A mostly helical protein surface poses an awkward chemical problem when leucine and methionine lie among lysine, glutamine and glutamate: a binder has to cover the greasy side chains without stranding the polar ones away from water. The target here is a nucleoid-associated protein of the YbaB/EbfC family from candidate-phyla bacteria, and the binder is a nanobody. All structures and binding outcomes come from computer modelling, and none is measured.

Target sequence: MLNQAKTLYELKKIQSALSKEVIEVETGDGAVKVQINGEQKIKKISLDPDKIDVNDLGKVEKWLESAITQAITRSQQVAAEKMKSVAGGLGIPGL

Starting nanobody: DVQLVESGGGLVQPGGSLRLSCAASESLEDLGVMAWYRQGPGEQRELVAVIFSAGVTVYADSVKGRFTISRDNAKNMVYLLMSNLRPEDTAVYYCNRLGAEPWGQGTQVTVSS

Computed backbone of the complex, before any changes:
């Protein structure tokens, strides 16, 4: 019988680790920075006013789209890595 | 406090299907990992399925291949699609954050011929 209490403990440990991951992506040579954690929660978006032309918001929107897309991809990669390291020790099904 | 409201239960014949829903009072992005539990008559509550924010899923061996957990973050909803139901799946089903208080009222699923 696989111990459900042990499985729950390891899942909570994985969740805690993912919550604490800090991932930062930037576009536009630092004009846009996005911070996301391993649970795909965006923590901060920063715009550098010295690198932004308010008369060309379309460019800023494209930089944001790119940064957010990259941040999501990086978050997914971090989550996959964390699950592999624990699953290898516990054999967590459903991956 | 987070409020989780389960629905979609009912009486179904063996081999049938049901889709359970869970409405959350807070953003699923803030809640993180979501799970379904169930409690059969005279039994302890047991973990059935888990879904992480990135979409990774984990299932109990007893339901693997028959149940599918999913989430819709835009609607703050978690779902459990149950297929090929068996009498042993009869239970009250609960949506939860990996065992955290408080628990909802659950939704009754009864599989009977």
């Amino acid at each position: 019988m696989l111990n459900q209490a042990k499985t729950l403990y390891e899942l909570k440990k994985i969740q805690s680790a993912l919550s604490k991951e800090v991932i930062e992506v930037e576009t536009g040579d630092g004009a846009v920075k996005v911070q996301i954690n391993g649970e795909q929660k965006i923590k901060k978006i920063s715009l550098d006013p010295d690198k932004i032309d308010v008369n060309d918001l379309g460019k800023v929107e494209k930089w944001l789209e790119s940064a957010i897309t990259q941040a999501i991809t990086r978050s997914q990669q971090v989550a996959a890595e964390k699950m592999k390291s624990v699953a290898g020790g516990l054999g967590i099904p459903g991956l | 406090d987070v409020q989780l409201v389960e629905s979609g239960g009912g009486l179904v014949q063996p081999g049938g299907s049901l889709r359970l829903s869970c409405a959350a009072s807070e953003s699923l992005e803030d809640l993180g990992v979501m799970a379904w539990y169930r409690q059969g008559p005279g039994e302890q509550r047991e973990l059935v399925a888990v879904i992480f924010s990135a979409g990774v899923t984990v299932y109990a061996d007893s339901v693997k291949g028959r149940f599918t957990i999913s989430r819709d973050n835009a609607k703050n909803m978690v779902y459990l699609l149950m297929s090929n139901l068996r009498p042993e799946d009869t239970a009250v089903y609960y949506c939860n954050r990996l065992g955290a208080e408080p628990w909802g009222q659950g939704t009754q699923v009864t599989v009977s011929s």

Numbering runs sequentially along each chain and follows no antibody scheme. Every change is made in the binder, on the best design so far, called the incumbent.

## Variant 1

D30T + L98V is predicted to be damaging. In the starting design, Asp30 of CDR1 forms a salt bridge with target Lys41, while Leu98 of CDR3 rests against the target's helical Leu8, Leu11 and Lys12. Threonine gives up the charge and valine shortens the reach. Either could matter, but the variant has no reliable placement to inspect.

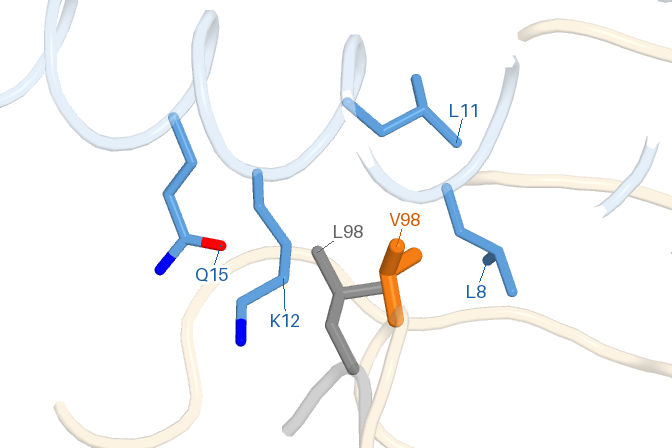
L98V beside target Leu8, Leu11, Lys12 and Gln15, with the old side chain gray, the new one orange and the target's residues blue. These views use one predicted model apiece and draw its polar contacts as dashes; the text goes by what most predictions agree on, which may be fewer bonds.

## Variant 2

G32N + L98K is predicted to be severely damaging, and its binding geometry is uncertain. Gly32 in CDR1 only grazes target Gln15 and Glu39. Lysine at 98 would bring a positive charge to the target's leucines and Lys12, a plausible mismatch, although the added bulk at 32 may contribute.

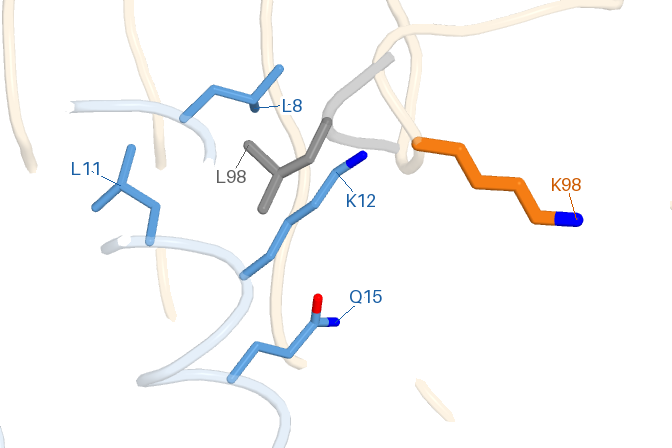
L98K laid onto the earlier design's pose, near target Leu8, Leu11, Lys12 and Gln15.

## Variant 3

For V50L + V56I, the prediction is heavy damage. These CDR2 valines meet target Leu11 and Met83, respectively. Both replacements stay hydrophobic and add just one carbon, yet no dependable complex emerges, suggesting that at least one site has little spare room.

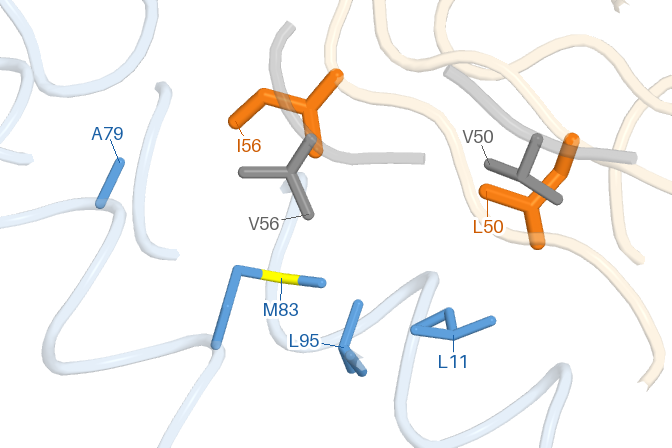
V56I and V50L with target Leu11, Ala79, Met83 and Leu95.

## Variant 4

V58F is predicted to be tolerated, with essentially no gain or loss. Val58 in CDR2 brushes target Leu11, Met83, Ile92 and Pro93, whereas the phenylalanine sits firmly against Thr7, Leu11 and Ile92. There seems to be room for a ring, but the closer contact earns nothing, and the starting design stays the incumbent.

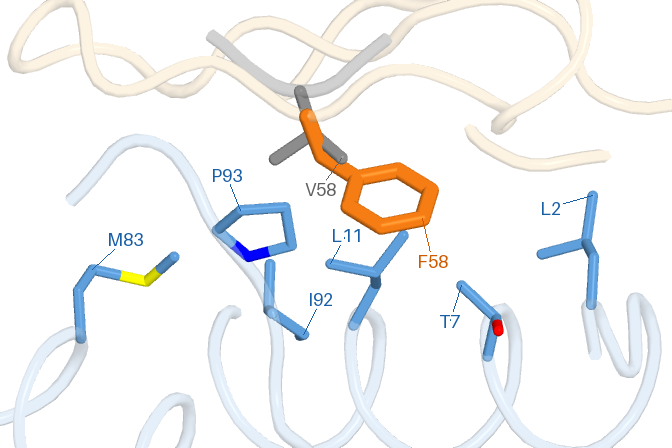
V58F among target Leu2, Thr7, Leu11, Met83, Ile92 and Pro93.

## Variant 5

L31G + A54S is also predicted to be tolerated, leaving the incumbent in place. CDR1 position 31 trades a faint touch on target Gln15 for one on Glu39. In CDR2, Ala54 lies against target Gln40, while the more polar serine only skims Gln40 and Ala79. Binder Glu46 gains target Gln4 as binder Ser53 loses target Glu39, so the shifts may cancel.

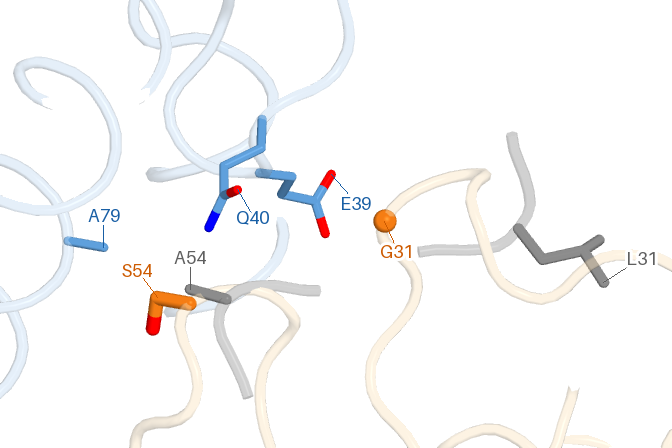
A54S and L31G with target Glu39, Gln40 and Ala79.

## Variant 6

G99F is predicted to be advantageous. Gly99 in CDR3 has no lasting contact, and the new ring just reaches target Lys12; elsewhere, binder Glu29 settles against target Lys41. So light a touch hardly explains the gain, and replacing a flexible glycine may also steady the loop. This variant becomes the incumbent.

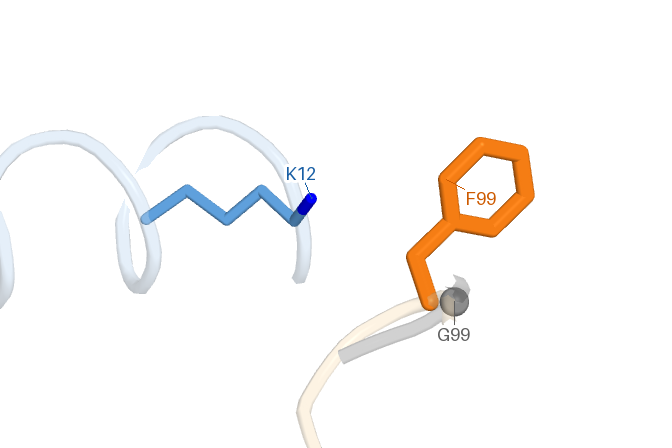
G99F next to target Lys12.

## Variant 7

Severe damage is predicted for F52L + A54N. Phe52 in CDR2 spans target Leu11, Ile14, Gln15, Leu18 and Met83, and Ala54 adjoins target Gln40 and Gln76. Leucine offers less surface than the ring, and asparagine needs more space than alanine. With no trustworthy structure, this pair alone cannot apportion the loss.

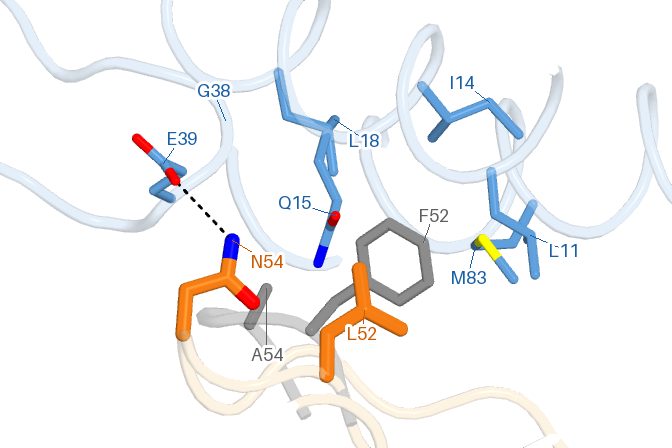
F52L and A54N with target Leu11, Ile14, Gln15, Leu18, Gly38, Glu39 and Met83.

## Variant 8

E29G + A54G is predicted to be strongly damaging. It strips away the CDR1 glutamate lying against target Lys41 and the methyl group facing target Gln40 and Gln76. Two glycines may also loosen the loops, though the model cannot position the variant well enough to tell.

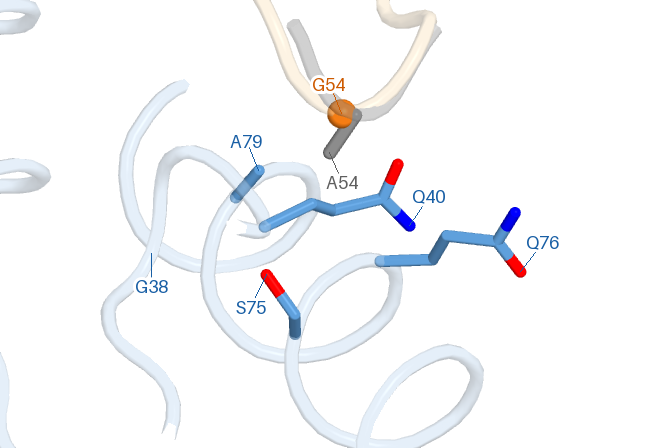
A54G laid onto the earlier design's pose, near target Gly38, Gln40, Ser75, Gln76 and Ala79.

## Variant 9

G32A + L98F comes out as damaging in the prediction, and the nanobody binds in a different pose. Position 32 leaves its slight contact with target Gln15 and Glu39 for Leu95. Phe98 keeps target Leu11 but loses Lys12, which Leu98 reaches. Extra bulk at either position could be forcing the rearrangement.

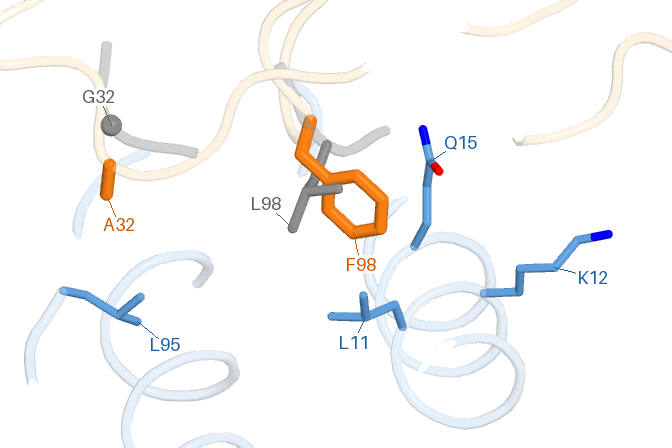
L98F and G32A, with the old binder laid onto the new pose, near target Leu11, Lys12, Gln15 and Leu95.

## Variant 10

S53A + L98S is predicted to be highly damaging, leaving no credible arrangement of the chains. CDR2 loses the hydroxyl beside target Glu39, and a small polar residue replaces the leucine covering target Leu11 and Lys12. Lost nonpolar cover is a reasonable suspect, but is not tested separately.

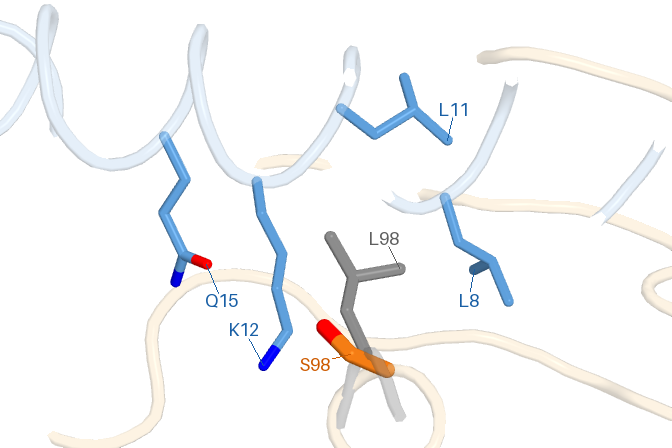
L98S laid onto the earlier design's pose, near target Leu8, Leu11, Lys12 and Gln15.

## Variant 11

F52L alone is predicted to be severely damaging. The model finds no secure fit once the ring bridging target Leu11, Ile14, Gln15, Leu18 and Met83 is gone. In this incumbent, leucine apparently cannot fill that role, which could account for variant 7 without any harm from A54N.

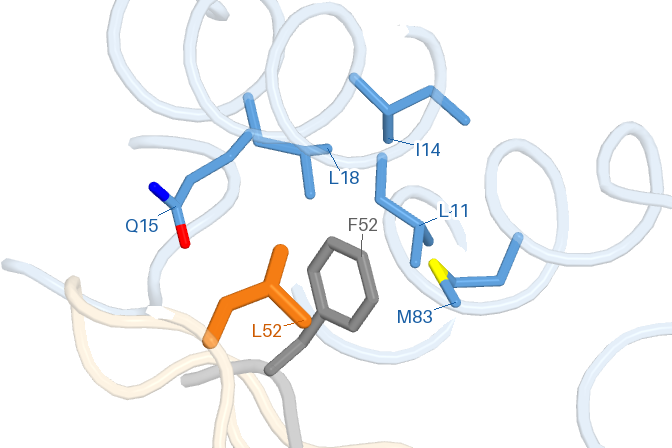
F52L facing target Leu11, Ile14, Gln15, Leu18 and Met83.

## Variant 12

F52L + V58N is predicted to be advantageous. Leu52 keeps only target Met83 from the ring's broad footprint, and position 58 moves from target Leu95 to Met83 as it becomes asparagine. Binder Val33 gains a backbone hydrogen bond to target Gln15, while binder Glu29 lets go of target Lys41.

Only V58N separates this from variant 11, so it rescues the leucine, perhaps by letting CDR2 reseat around target Met83. Whether it would help beside Phe52 is untested. Both changes enter the incumbent.

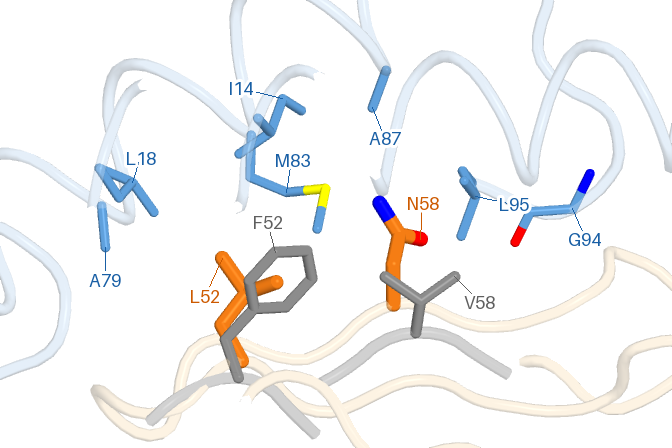
F52L and V58N with target Ile14, Leu18, Ala79, Met83, Ala87, Gly94 and Leu95.

## Variant 13

The model predicts S53P + A100G to be advantageous. Proline lies against target Glu39 just as serine does, and CDR3 position 100 has no consistent contact before or after, so the contacts do not explain the gain. Proline may stiffen CDR2, or glycine may ease the CDR3 turn. The pair is carried forward.

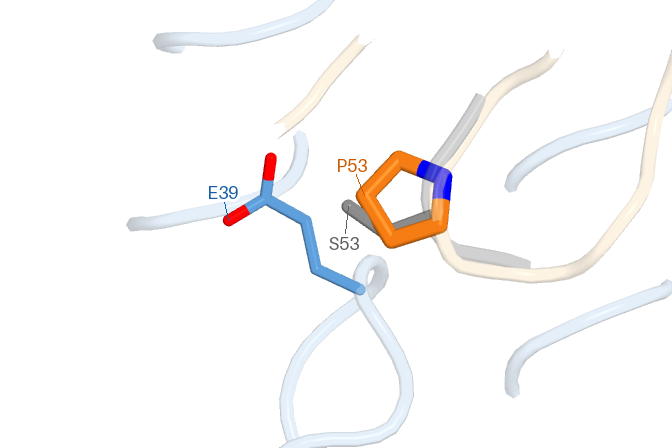
S53P beside target Glu39.

## Variant 14

L31P is predicted to be tolerated, without benefit. The leucine's glancing contact with target Gln15 disappears, as does the contact between framework Gln44 and target Met1. Together with variant 5, this suggests that the side chain at 31 contributes little. The incumbent keeps its leucine.

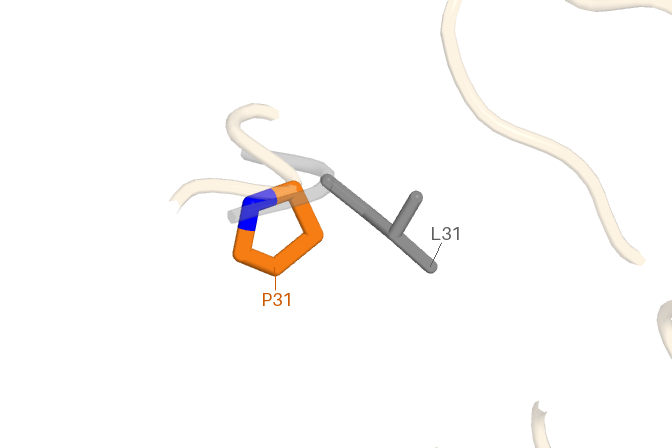
L31P, with no target residue close enough to be drawn.

## Variant 15

V56I + L98F is predicted to do major damage, and its pose is unresolved. Val56 nestles against target Ala79, Ala80 and Met83, while Leu98 covers target Leu11 and Lys12. Both replacements are larger and both have appeared in earlier damaging pairs, so crowding at either site is plausible.

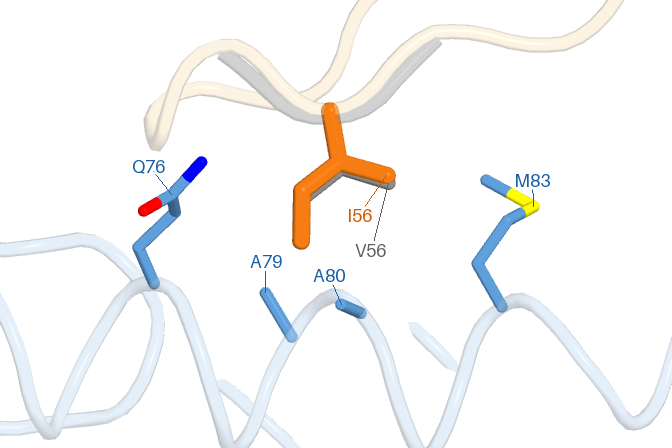
V56I laid onto the earlier design's pose, near target Gln76, Ala79, Ala80 and Met83.

## Variant 16

With L52D + Y59H, the predicted effect is severely damaging. Aspartate would put a charge where Leu52 meets target Met83, whereas Tyr59 in CDR2 is only in light contact with target Leu90 and Gly91. Burying a carboxylate seems the likelier cost, though no convincing complex is available to check.

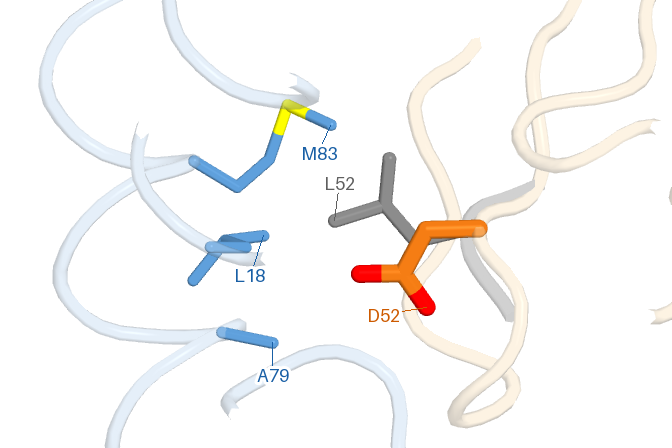
L52D laid onto the earlier design's pose, near target Leu18, Ala79 and Met83.

## Variant 17

P53E + L98F is predicted to be very damaging, with no settled binding mode. Glutamate replaces the proline next to target Glu39, inviting repulsion between like charges. Phenylalanine again displaces the leucine fitted to target Leu11 and Lys12, so there are two possible causes.

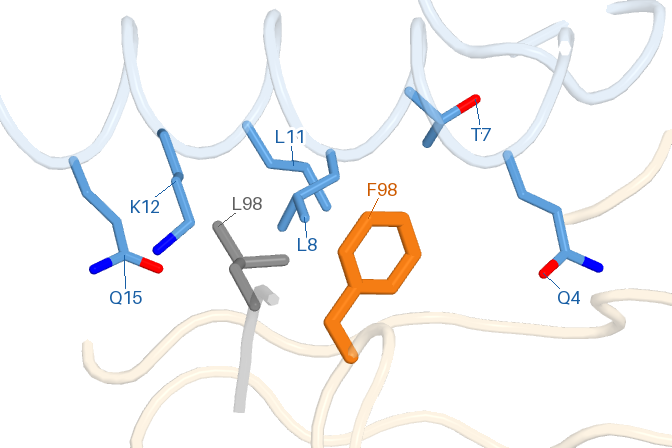
L98F with target Gln4, Thr7, Leu8, Leu11, Lys12 and Gln15.

## Variant 18

A large damaging effect is predicted for A54M + L98K. Methionine may overfill the space Ala54 occupies by target Gln40 and Gln76, and lysine again brings charge toward target Leu11 and Lys12. The variant's placement is too uncertain to distinguish these explanations.

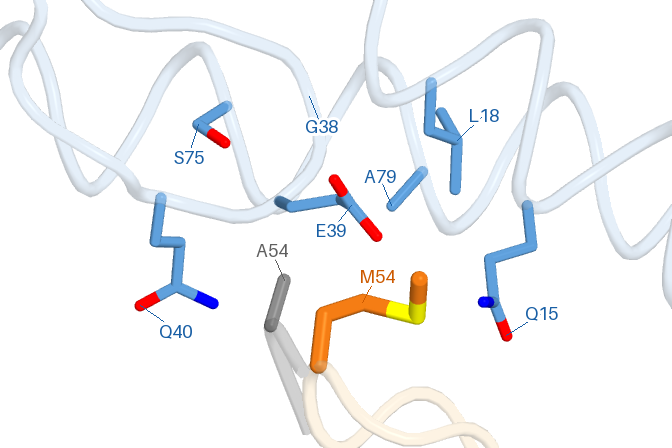
A54M among target Gln15, Leu18, Gly38, Glu39, Gln40, Ser75 and Ala79.

## Variant 19

P53E + N58H is predicted to be severely damaging and yields no reliable geometry. The acid again faces target Glu39, while histidine replaces the asparagine now touching target Met83 and Leu90. Size at 58 is a doubtful explanation by itself, since phenylalanine is tolerated there in the starting design, although that design still has Phe52.

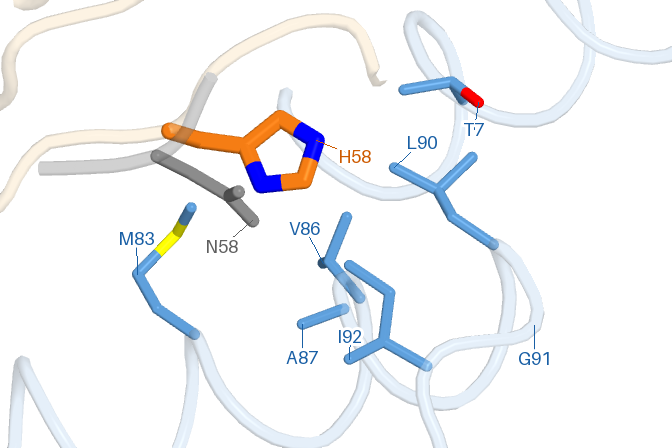
N58H with target Thr7, Met83, Val86, Ala87, Leu90, Gly91 and Ile92.

## What the target asks of a binder

The overall best is variant 13, carrying F52L + S53P + V58N + G99F + A100G. It is predicted to be far better than the start, with a confidently modelled interface.

Final nanobody: DVQLVESGGGLVQPGGSLRLSCAASESLEDLGVMAWYRQGPGEQRELVAVILPAGVTNYADSVKGRFTISRDNAKNMVYLLMSNLRPEDTAVYYCNRLFGEPWGQGTQVTVSS

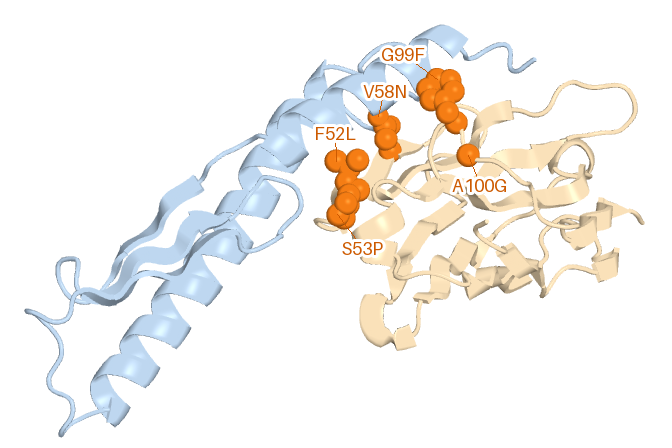
The whole final complex, with the target pale blue, the binder pale orange and the side chains that differ from the start as orange spheres.

The predictions favor nonpolar cover for the target's first helix. Binder Leu98 lies on target Leu11 and Lys12, and binder Phe99, only a marginal contact when introduced, ends up against target Leu8, Tyr9 and Lys12. Every variant replacing Leu98 is predicted to be damaging, although each includes a second change. Backbone hydrogen bonds from binder Val33 to target Gln15 and from binder Leu47 to target Gln4 add polar anchors.

In CDR2, the predictions favor compact side chains. Val50 meets target Leu11 and Leu90, while Leu52, Val56 and Asn58 gather around target Met83. Leucine at 52 is favored only with asparagine at 58; beside Val58, phenylalanine does far better. Pro53 sits by target Glu39, and a small residue at 54 suits target Gln40 and Gln76. Position 31 appears permissive.

On the evidence of paired changes, the predictions argue against acids at binder positions 52 and 53, against lysine, a ring or a smaller residue at 98, and against added bulk at 50, 54 or 56. They favor judging neighboring changes together, because a side chain that is costly alone can belong to the better interface.